# An antibody interface with NIF3

The target was NGG1p interacting factor NIF3 from the Microgenomates group, possibly a single domain of it.

Target sequence: MKYKLCIFAPDNPKMIERLIDVASQAGAGVMGKYSHCAFITKGVGTWKSEKGAHPFIGKVGETSTETEVKIEMICFTDSITDVVRAIREVHPYEEPAIDFWKLEE

Starting antibody Fv, numbered sequentially along each chain: VH: EVQLVESGGGLVQPGRSLRLSCAASGFTFSSFAMHWVRQAPGKGLEWVSGISADSSYIGYADSVKGRFTISRDNAKNSLYLQMNSLRAEDTALYYCAKQIEDLGGQAIGMDVWGQGTMVTVSS VL: DIQMTQSPSSVSASVGDRVTITCRATQGVYKSLAWYQQKPGKAPKLLIYAAVMEASGVPSRFSGSGSGTDFTLTISSLQPEDFATYYCQQSRGVPYTFGGGTKVEIK

This is the structural model for those sequences.
């Protein structure tokens, strides 16, 4: 049983490499004799800060955007908890978007 | 080149006032929060005060609240610290520091610092 | 106020050693933590922001990890130019607060 794992992160080459490495060391992105298997999509993340957001950052109620990547990796169900934990340890976001869903295959 | 240059330090008696200035260049000053950080001789770093890009948010360390006033003039690319009722324990090297561009809506650190201006409060 | 406790207060190590410095917050600061290097007579230099991101121009031997209350700065292979005092700093809550510093001395 496999998940498709999806990690959103800043478009920063060193961070992308680090995220893939820690995820693969924990069991994601392993396909036969290959490790660190990932697909990377560049995009733009958006959000709006609400009351209670960080001091000294932006204006509450205004939309922010940031260049981001979506990193997709396959992960066995046995590994998903360890993989998510490893990702959170090195991820720069306070609340990283880390999503996964079951694959029919 | 991004630069911050502090001035206005000196030797003053307790209870007197000083005004520190910080001149910024090489970046869009009005886009970034700014901070004052001090370091007493031989001691660690202490955050003193911060001001958001449009001055809508201002914060102070408890040790200076009510005595110090941070301000900025975005047209002049300048940051200020008005220090009233100075005490011996305010003796320190005062740094001006620029907050780094935010990452995903987070306050995350100070990426450019000035050389500091020395304030000595002594009878 | 959120207090930051650094450990150790000082370390003596040889060139090539792996050095680990820890920082603990009294309250959760999520990823709002930075690491600075300060050499004698110089202003602090930002090394790590958002707990894990390398600042521009920082050698790859420096890395940060952690979230919440426990954070680590690692120097994977100590170099002679790494003699300095290192500070952590939280930016989750006002007042911003620094750790007490860790002095790294080269044997």
């Amino acid at each position: 049983m496999k998940y498709k794992l999806c990690i959103f992160a800043p478009d920063n080459p060193k961070m992308i490499e680090r995220l893939i490495d820690v995820a693969s060391q924990a069991g994601a992105g392993v396909m036969g004799k290959y490790s660190h298997c990932a697909f990377i999509t560049k995009g733009v993340g958006t959000w709006k800060s609400e009351k209670g957001a960080h001091p000294f950052i932006g204006k509450v109620g205004e939309t922010s955007t940031e260049t981001e990547v979506k990193i997709e990796m396959i992960c066995f169900t046995d590994s998903i908890t360890d993989v998510v934990r490893a990702i959170r340890e090195v991820h720069p976001y306070e609340e990283p978007a880390i999503d996964f869903w079951k694959l029919e295959e | 080149e991004v630069q911050l240059v502090e001035s206005g330090g000196g030797l003053v008696q307790p209870g007197r006032s000083l005004r520190l200035s910080c001149a910024a260049s090489g970046f869009t000053f009005s886009s970034f929060a700014m901070h004052w950080v001090r370091q007493a001789p031989g001691k660690g770093l202490e955050w003193v005060s911060g001001i958001s890009a449009d001055s809508s948010y201002i914060g102070y360390a408890d040790s200076v609240k009510g005595r110090f006033t941070i301000s900025r003039d975005n047209a002049k690319n300048s940051l200020y610290l008005q220090m009233n009722s100075l005490r011996a324990e305010d003796t320190a090297l005062y740094y001006c520091a620029k907050q780094i561009e935010d990452l995903g809506g987070q306050a995350i650190g100070m990426d450019v610092w000035g050389q500091g201006t020395m304030v000595t409060v002594s009878s | 106020d959120i207090q930051m406790t650094q450990s150790p207060s000082s370390v003596s190590a040889s060139v090539g050693d792996r050095v680990t410095i820890t920082c603990r917050a009294t309250q959760g600061v999520y990823k709002s933590l930075a690491w600075y290097q300060q050499k004698p007579g110089k202003a602090p230099k930002l090394l790590i922001y958002a707990a894990v991101m390398e600042a521009s121009g920082v050698p790859s031997r420096f890395s940060g990890s952690g979230s919440g209350t426990d954070f680590t700065l690692t120097i994977s292979s100590l170099q002679p130019e790494d003699f300095a005092t290192y500070y952590c700093q939280q930016s989750r809550g006002v007042p911003y607060t620094f750790g007490g510093g860790t002095k790294v001395e080269i044997k």

Nothing was measured in a lab: every structure and every effect described here was a computed prediction.

## The tip of CDR-H3 and the edge of CDR-L2

The mutant with heavy G104->R and light E54->Y was predicted to outperform the starting design. Heavy G104 had offered only a backbone hydrogen bond to target E66. Arginine kept that bond and reached further, making a salt bridge with target E68, hydrogen bonding to the T46 backbone and packing against W47 and Y93. Its long, positively charged side chain plausibly suited this mix of acid and aromatic rings. Light position 54 traded a salt bridge with target K14 for packing against K14 and R18, and the light V58 backbone gained a hydrogen bond to K14. Both edits were carried forward, and this mutant became the working design.

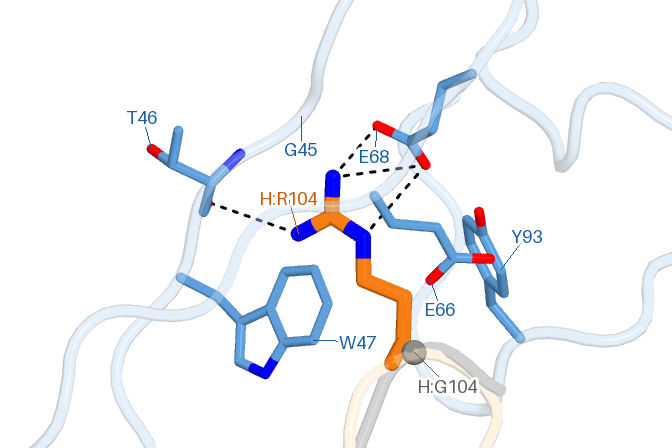
Heavy G104->R, with the old side chain in gray, the new one in orange and target residues, including T46, W47, E66, E68 and Y93, in blue. Here and below, any dashes link polar atoms that lie close in one sampled model; the text follows the consensus of the predictions, so the two can differ.

## Around target F56 and the R88 to E94 stretch

After heavy A33->G and light S91->T, the binder showed a large loss in predicted affinity relative to the working design, and neither edit was kept. Heavy A33 had packed against target F56, while light S91 only grazed target H54. The mutant could not be placed reliably on the target. Glycine may have left a gap beside F56, or the branched threonine may have crowded its neighbors.

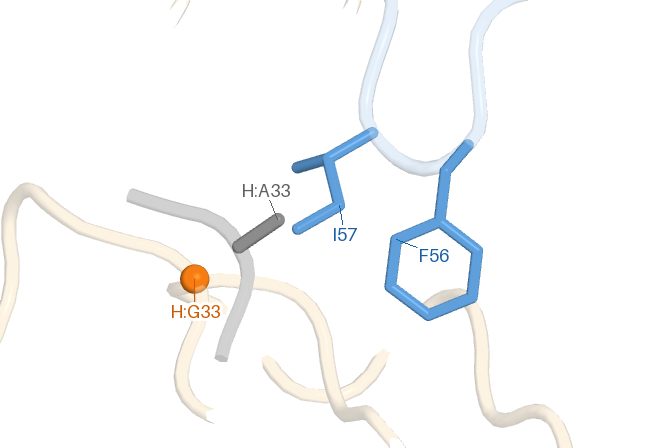
Heavy A33->G beside target F56 and I57.

One would have expected the mutant with heavy L103->V and light K31->F to bind far more weakly than the working design, and it was set aside. Heavy L103 had rested on target P10, P92 and Y93. Light K31 had hydrogen bonded to the backbone of target R88, E89 and H91 and lain against E94. No trustworthy pose emerged, but valine has less reach than leucine, and phenylalanine cannot donate hydrogen bonds as a lysine amine does.

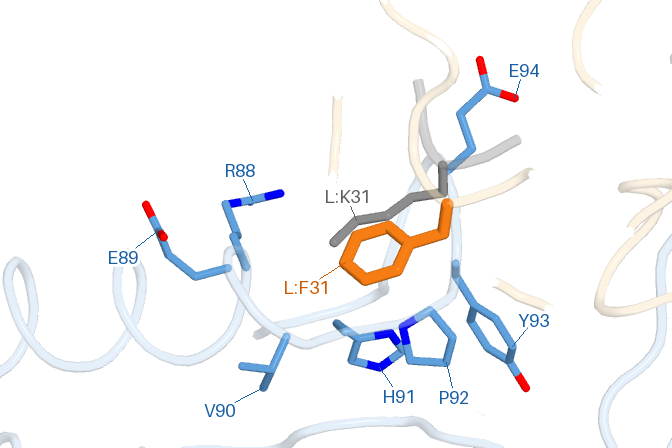
Light K31->F with target R88 through E94.

The pair heavy I58->L and light K31->Y was predicted to fall far short of the working design and was dropped. Again the pose was uncertain. Heavy I58 had hardly met target F56, which made the lysine the likelier cause. Tyrosine has a hydroxyl, but a single donor on a rigid ring is probably a poor substitute for a flexible amine serving several backbone carbonyls.

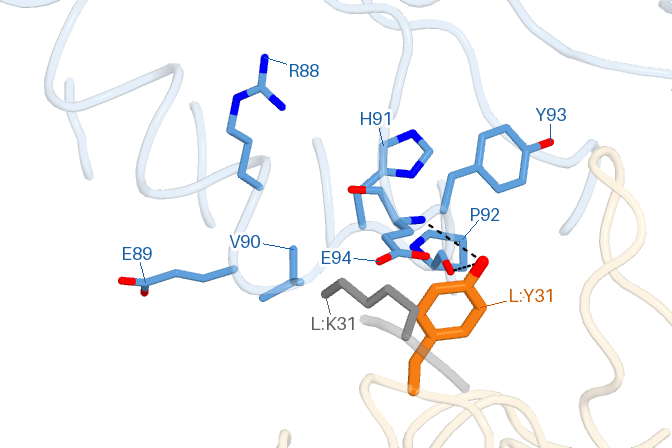
Light K31->Y with target R88 through E94.

## The target's P55 to I57 loop and the Y93 patch

With heavy Y57->F and heavy L103->F, predicted affinity fell below that of the working design, so both edits were discarded. Heavy F57 packed against target P55 and F56 just as the tyrosine had. Heavy F103 kept target P10 and Y93 but exchanged P92 for E66. Heavy Q106 also lost its hydrogen bonds to the backbone of target P92 and E94, and light M53 left target N12. The larger ring may have nudged CDR-H3 out of position.

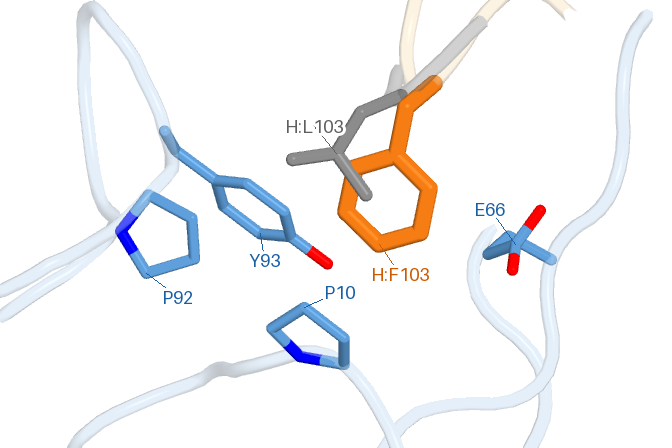
Heavy L103->F among target P10, E66, P92 and Y93.

The mutant carrying heavy D102->I and light V94->M was expected to bind more weakly than the working design and was not retained. Isoleucine touched target I57, as aspartate had, so the added hydrophobicity brought no new partner. Light M94 kept target F56 but lost P55, and heavy W47 came away from F56. Compact valine may have fitted this crowded spot better than the longer methionine.

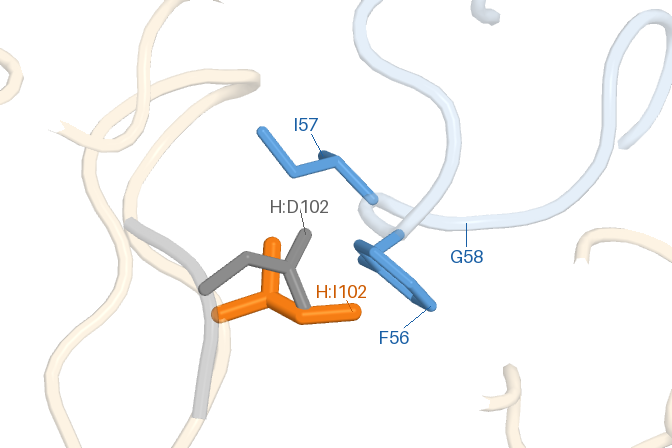
Heavy D102->I next to target F56, I57 and G58.

## Heavy R104, light Y54 and CDR-H2

Heavy R104->K together with light Y54->N was predicted to underperform the working design by a wide margin, and neither was adopted. There was no dependable pose. Lysine preserves the charge but lacks the flat guanidinium group of the arginine that had engaged target T46, W47, E68 and Y93. Asparagine offers less surface than tyrosine to target K14 and R18. Yet the starting design had a defined pose with glycine at heavy 104, so lost arginine contacts were at best a partial explanation.

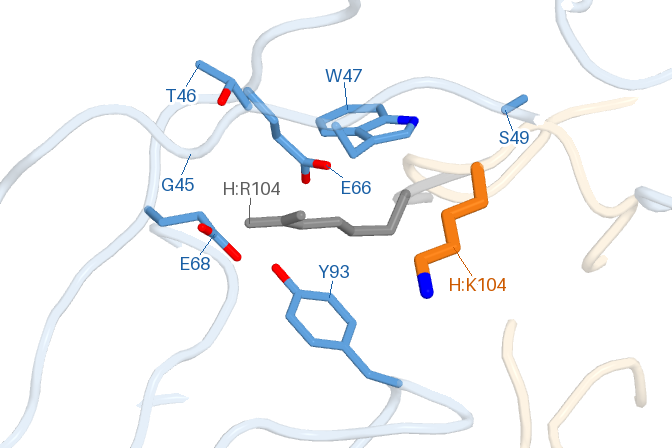
Heavy R104->K, laid onto the earlier design's pose, near target T46, W47, E68 and Y93.

After heavy Y57->N and light Y54->T, computed affinity dropped steeply, and the working design stayed as it was. Two rings became small polar groups: one had covered target P55 and F56, the other K14 and R18. The resulting complex was too uncertain to inspect, though removing packing from two separate patches could account for the drop.

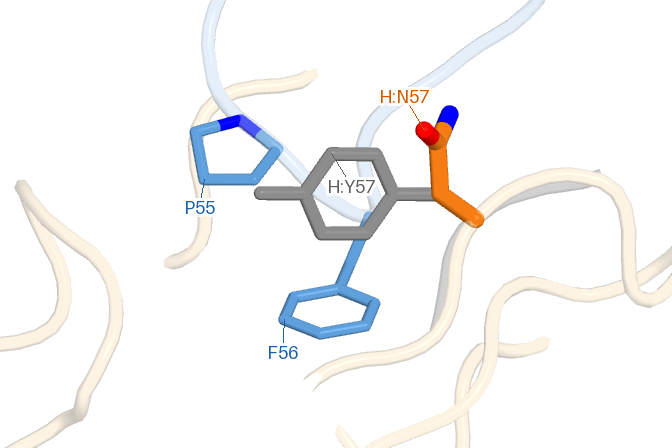
Heavy Y57->N, laid onto the earlier design's pose, beside target P55 and F56.

One would have expected the mutant with heavy S52->Q and heavy Y57->N to bind much less tightly than the working design, and it too was left behind. Both original residues had packed against target F56, and no credible pose replaced that arrangement. Glutamine may have been too long for the serine's place, while asparagine again took away the ring that had also covered target P55.

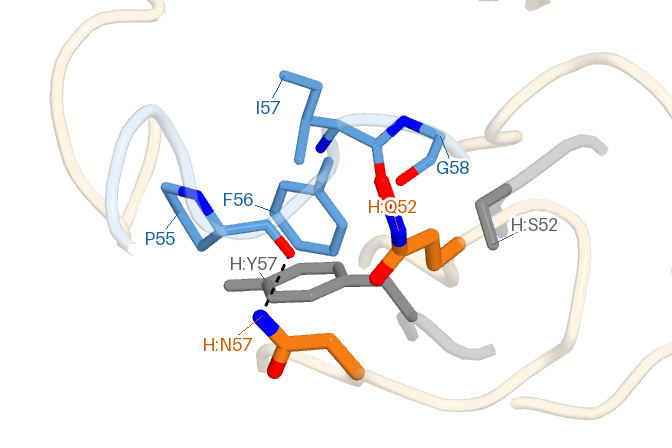
Heavy S52->Q and heavy Y57->N with target P55, F56, I57 and G58.

The combination of heavy G50->I and light V52->P ranked far below the working design in predicted binding and was rejected. Heavy G50 had sat at the fringe of target F56, and light V52 had packed against target M15, V90 and P92. The mutant's placement was unresolved. Isoleucine adds branched bulk where there had been no side chain, and proline restricts the backbone, so either could have distorted its loop.

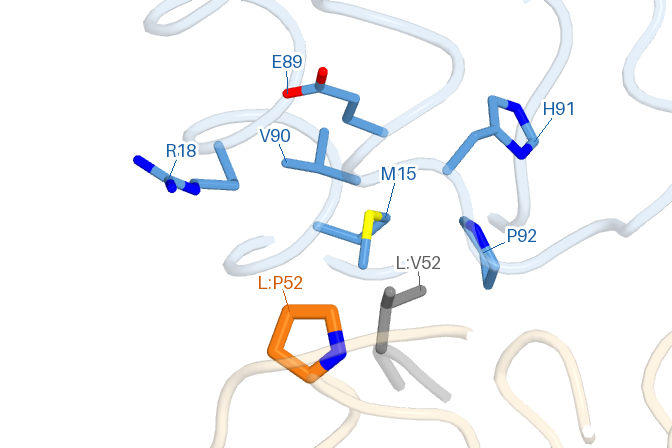
Light V52->P near target M15, R18, V90 and P92.

Following heavy Y57->T and heavy R104->F, the binder lost a great deal of predicted affinity, and neither edit went forward. No convincing pose was found. Threonine probably could not span target P55 and F56 as tyrosine had. Phenylalanine might pack with target W47 and Y93, but it cannot make the salt bridge to E68 or a side-chain hydrogen bond to T46.

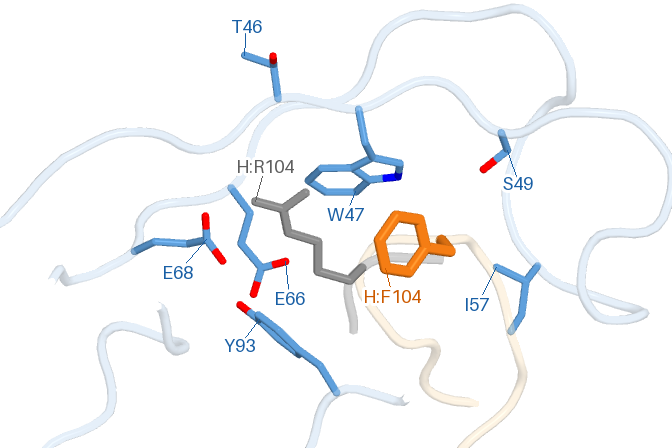
Heavy R104->F, laid onto the earlier design's pose, near target T46, W47, E68 and Y93.

## Heavy positions 50 and 103 and CDR-L1

The mutant with heavy G50->E and heavy L103->G was expected to bind far more weakly than the working design and was abandoned. Its pose could not be established. Glutamate may have buried a charge near the nonpolar target F56, while glycine removed the whole side chain that had lain on target P10, P92 and Y93.

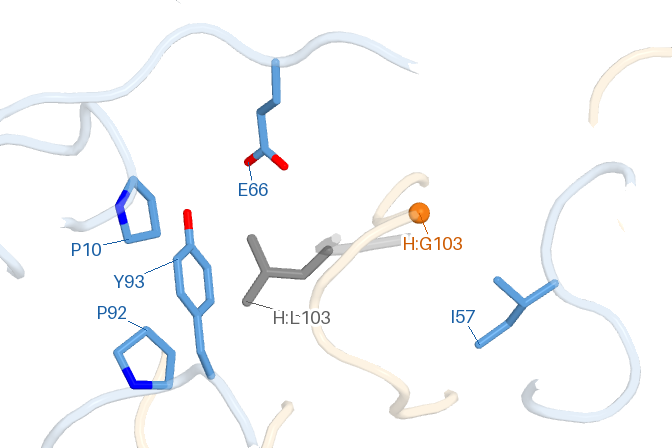
Heavy L103->G, laid onto the earlier design's pose, with target P10, P92 and Y93.

Heavy L103->W with light Y30->W was predicted to underperform the working design, so it was not kept. Heavy W103 packed against target W47, E66, E68 and Y93 and hydrogen bonded to Y93, but gave up P10 and P92. Light W30 added target E95 to its existing E94 contact, while heavy D102 lost target I57. Extra contacts did not translate into a better prediction. As with phenylalanine, the ring at heavy 103 left P92, and here it may also have competed with heavy R104 for the same surface.

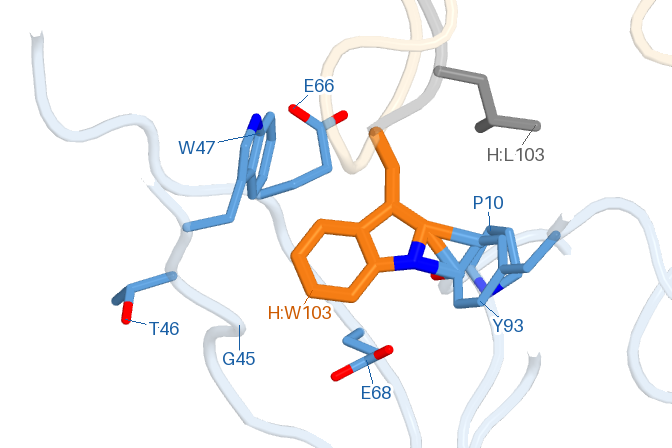
Heavy L103->W among target P10, W47, E66, E68 and Y93.

After heavy G50->M and light K31->S, predicted affinity was lower than for the working design, which remained unchanged. The antibody shifted on the target. Heavy M50 now packed against target F56, while heavy H35, W47 and Y57 all lost it, suggesting that methionine had displaced the ring. Light S31 hydrogen bonded to target R18 and the V90 backbone, in place of lysine's bonds to R88, E89 and H91. Other new contacts, including a backbone hydrogen bond between heavy A33 and target F56, apparently did not compensate.

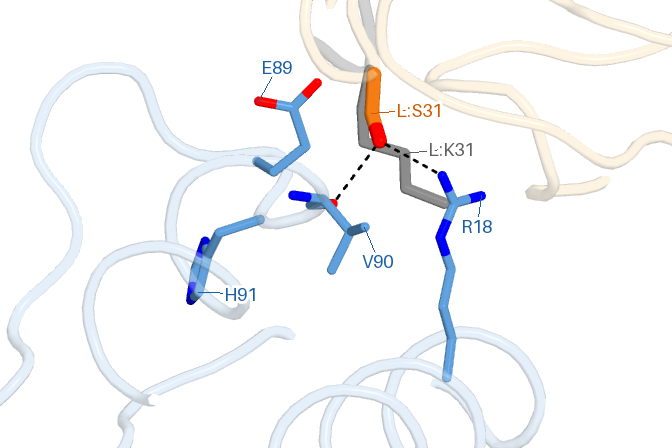
Light K31->S, with the old binder laid onto the new pose, near target R18, E89, V90 and H91.

## The flanks of CDR-H3 and CDR-L2

One would have expected the mutant with heavy D102->E and light Y54->E to bind about as tightly as the working design, which it did not replace. Heavy E102 still touched target I57. Light E54 restored the original salt bridge to target K14, and the light V58 bond to K14 disappeared. Light K31 picked up target Y93, and light Y96 picked up P55. This parity hinted that heavy R104 had supplied most of the first mutant's gain, although the accompanying edit at heavy 102 left that unproven.

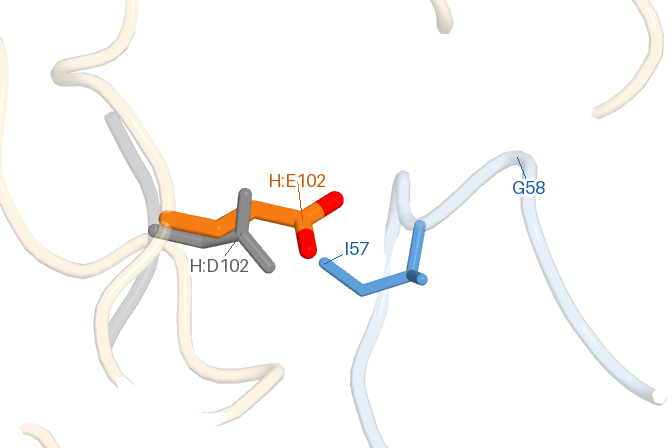
Heavy D102->E beside target I57 and G58.

The pair heavy G59->K and heavy G105->S was predicted to do much worse than the working design and was not taken up. Heavy G59 had skimmed target F56, whereas lysine found no steady partner. Heavy position 105 moved from slight contact with target W47, H54 and I57 to slight contact with P92 and Y93. Heavy L103 now met target W47 and I57, heavy D102 left I57 and approached the like-charged E66, and heavy W47 and S52 lost target F56. This rearrangement suggested that CDR-H3 relied on glycine's backbone freedom at 105.

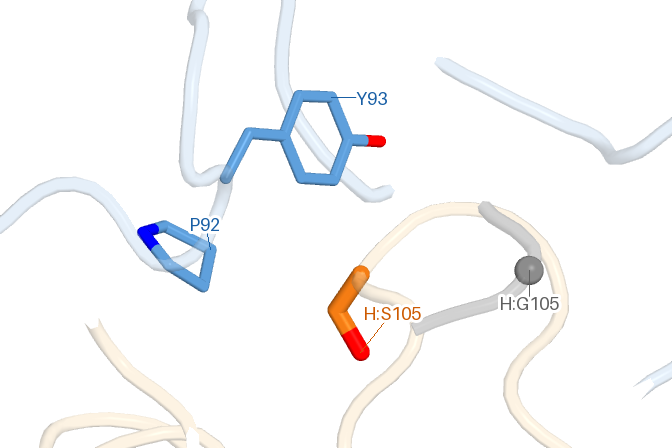
Heavy G105->S, with the old binder laid onto the new pose, near target P92 and Y93.

With heavy A107->S and light V52->A, the binder gained predicted affinity over the working design, and both edits were carried forward. Heavy A107 had only brushed target H54 and I57, while the slightly larger serine packed against both. Light A52 kept target V90 but released M15 and P92, and heavy L103 lost target P10. The smaller light-chain residue may have let the surfaces settle together, but the contacts did not clearly explain the gain or assign it to one edit.

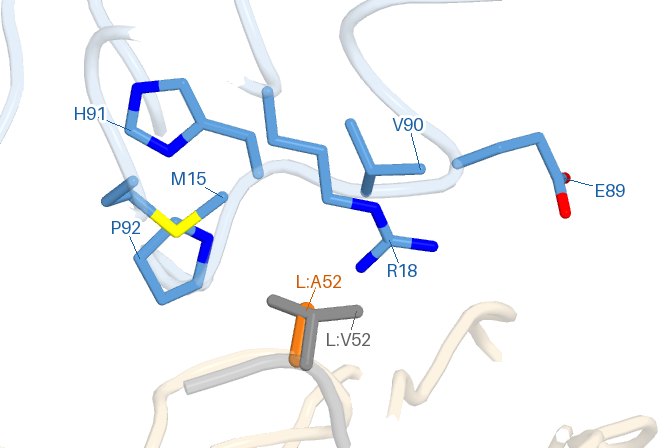
Light V52->A near target M15, R18, V90 and P92.

## The interface as a whole

The best design combined heavy G104->R, heavy A107->S, light V52->A and light E54->Y. Its predicted binding was far better than that of the starting design, though the modelled interface was only moderately confident.

Final sequence: VH: EVQLVESGGGLVQPGRSLRLSCAASGFTFSSFAMHWVRQAPGKGLEWVSGISADSSYIGYADSVKGRFTISRDNAKNSLYLQMNSLRAEDTALYYCAKQIEDLRGQSIGMDVWGQGTMVTVSS VL: DIQMTQSPSSVSASVGDRVTITCRATQGVYKSLAWYQQKPGKAPKLLIYAAAMYASGVPSRFSGSGSGTDFTLTISSLQPEDFATYYCQQSRGVPYTFGGGTKVEIK

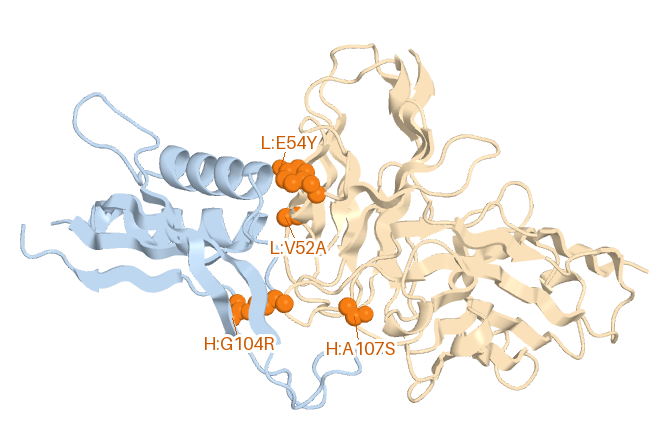
The whole final complex, with the target in pale blue, the binder in pale orange and the side chains that differ from the start as orange spheres.

Because every mutant carried two edits, the preferences at single positions were inferences. Around target P55 and F56, the predictions favored an intact pocket formed by heavy A33, H35, W47, S52 and Y57 with light V94 and Y96. They favored an aromatic ring at heavy 57, valine at light 94 and no side chain at heavy 50.

Along target R88 to E94, they favored a flexible hydrogen-bond donor, light K31, for the exposed backbone, supported by heavy Q106 and by the salt bridge from light R92 to target E94. In CDR-H3 they favored mid-sized leucine at heavy 103 against target P92 and Y93, arginine at 104 for target W47, Y93 and E68, glycine at 105 and serine at 107. In CDR-L2, a small residue suited light 52, and either tyrosine or glutamate at light 54 could engage target K14.

The predictions argued against crowding the F56 pocket, putting small polar residues at heavy 57, shrinking or enlarging heavy L103, and replacing light K31 or heavy R104.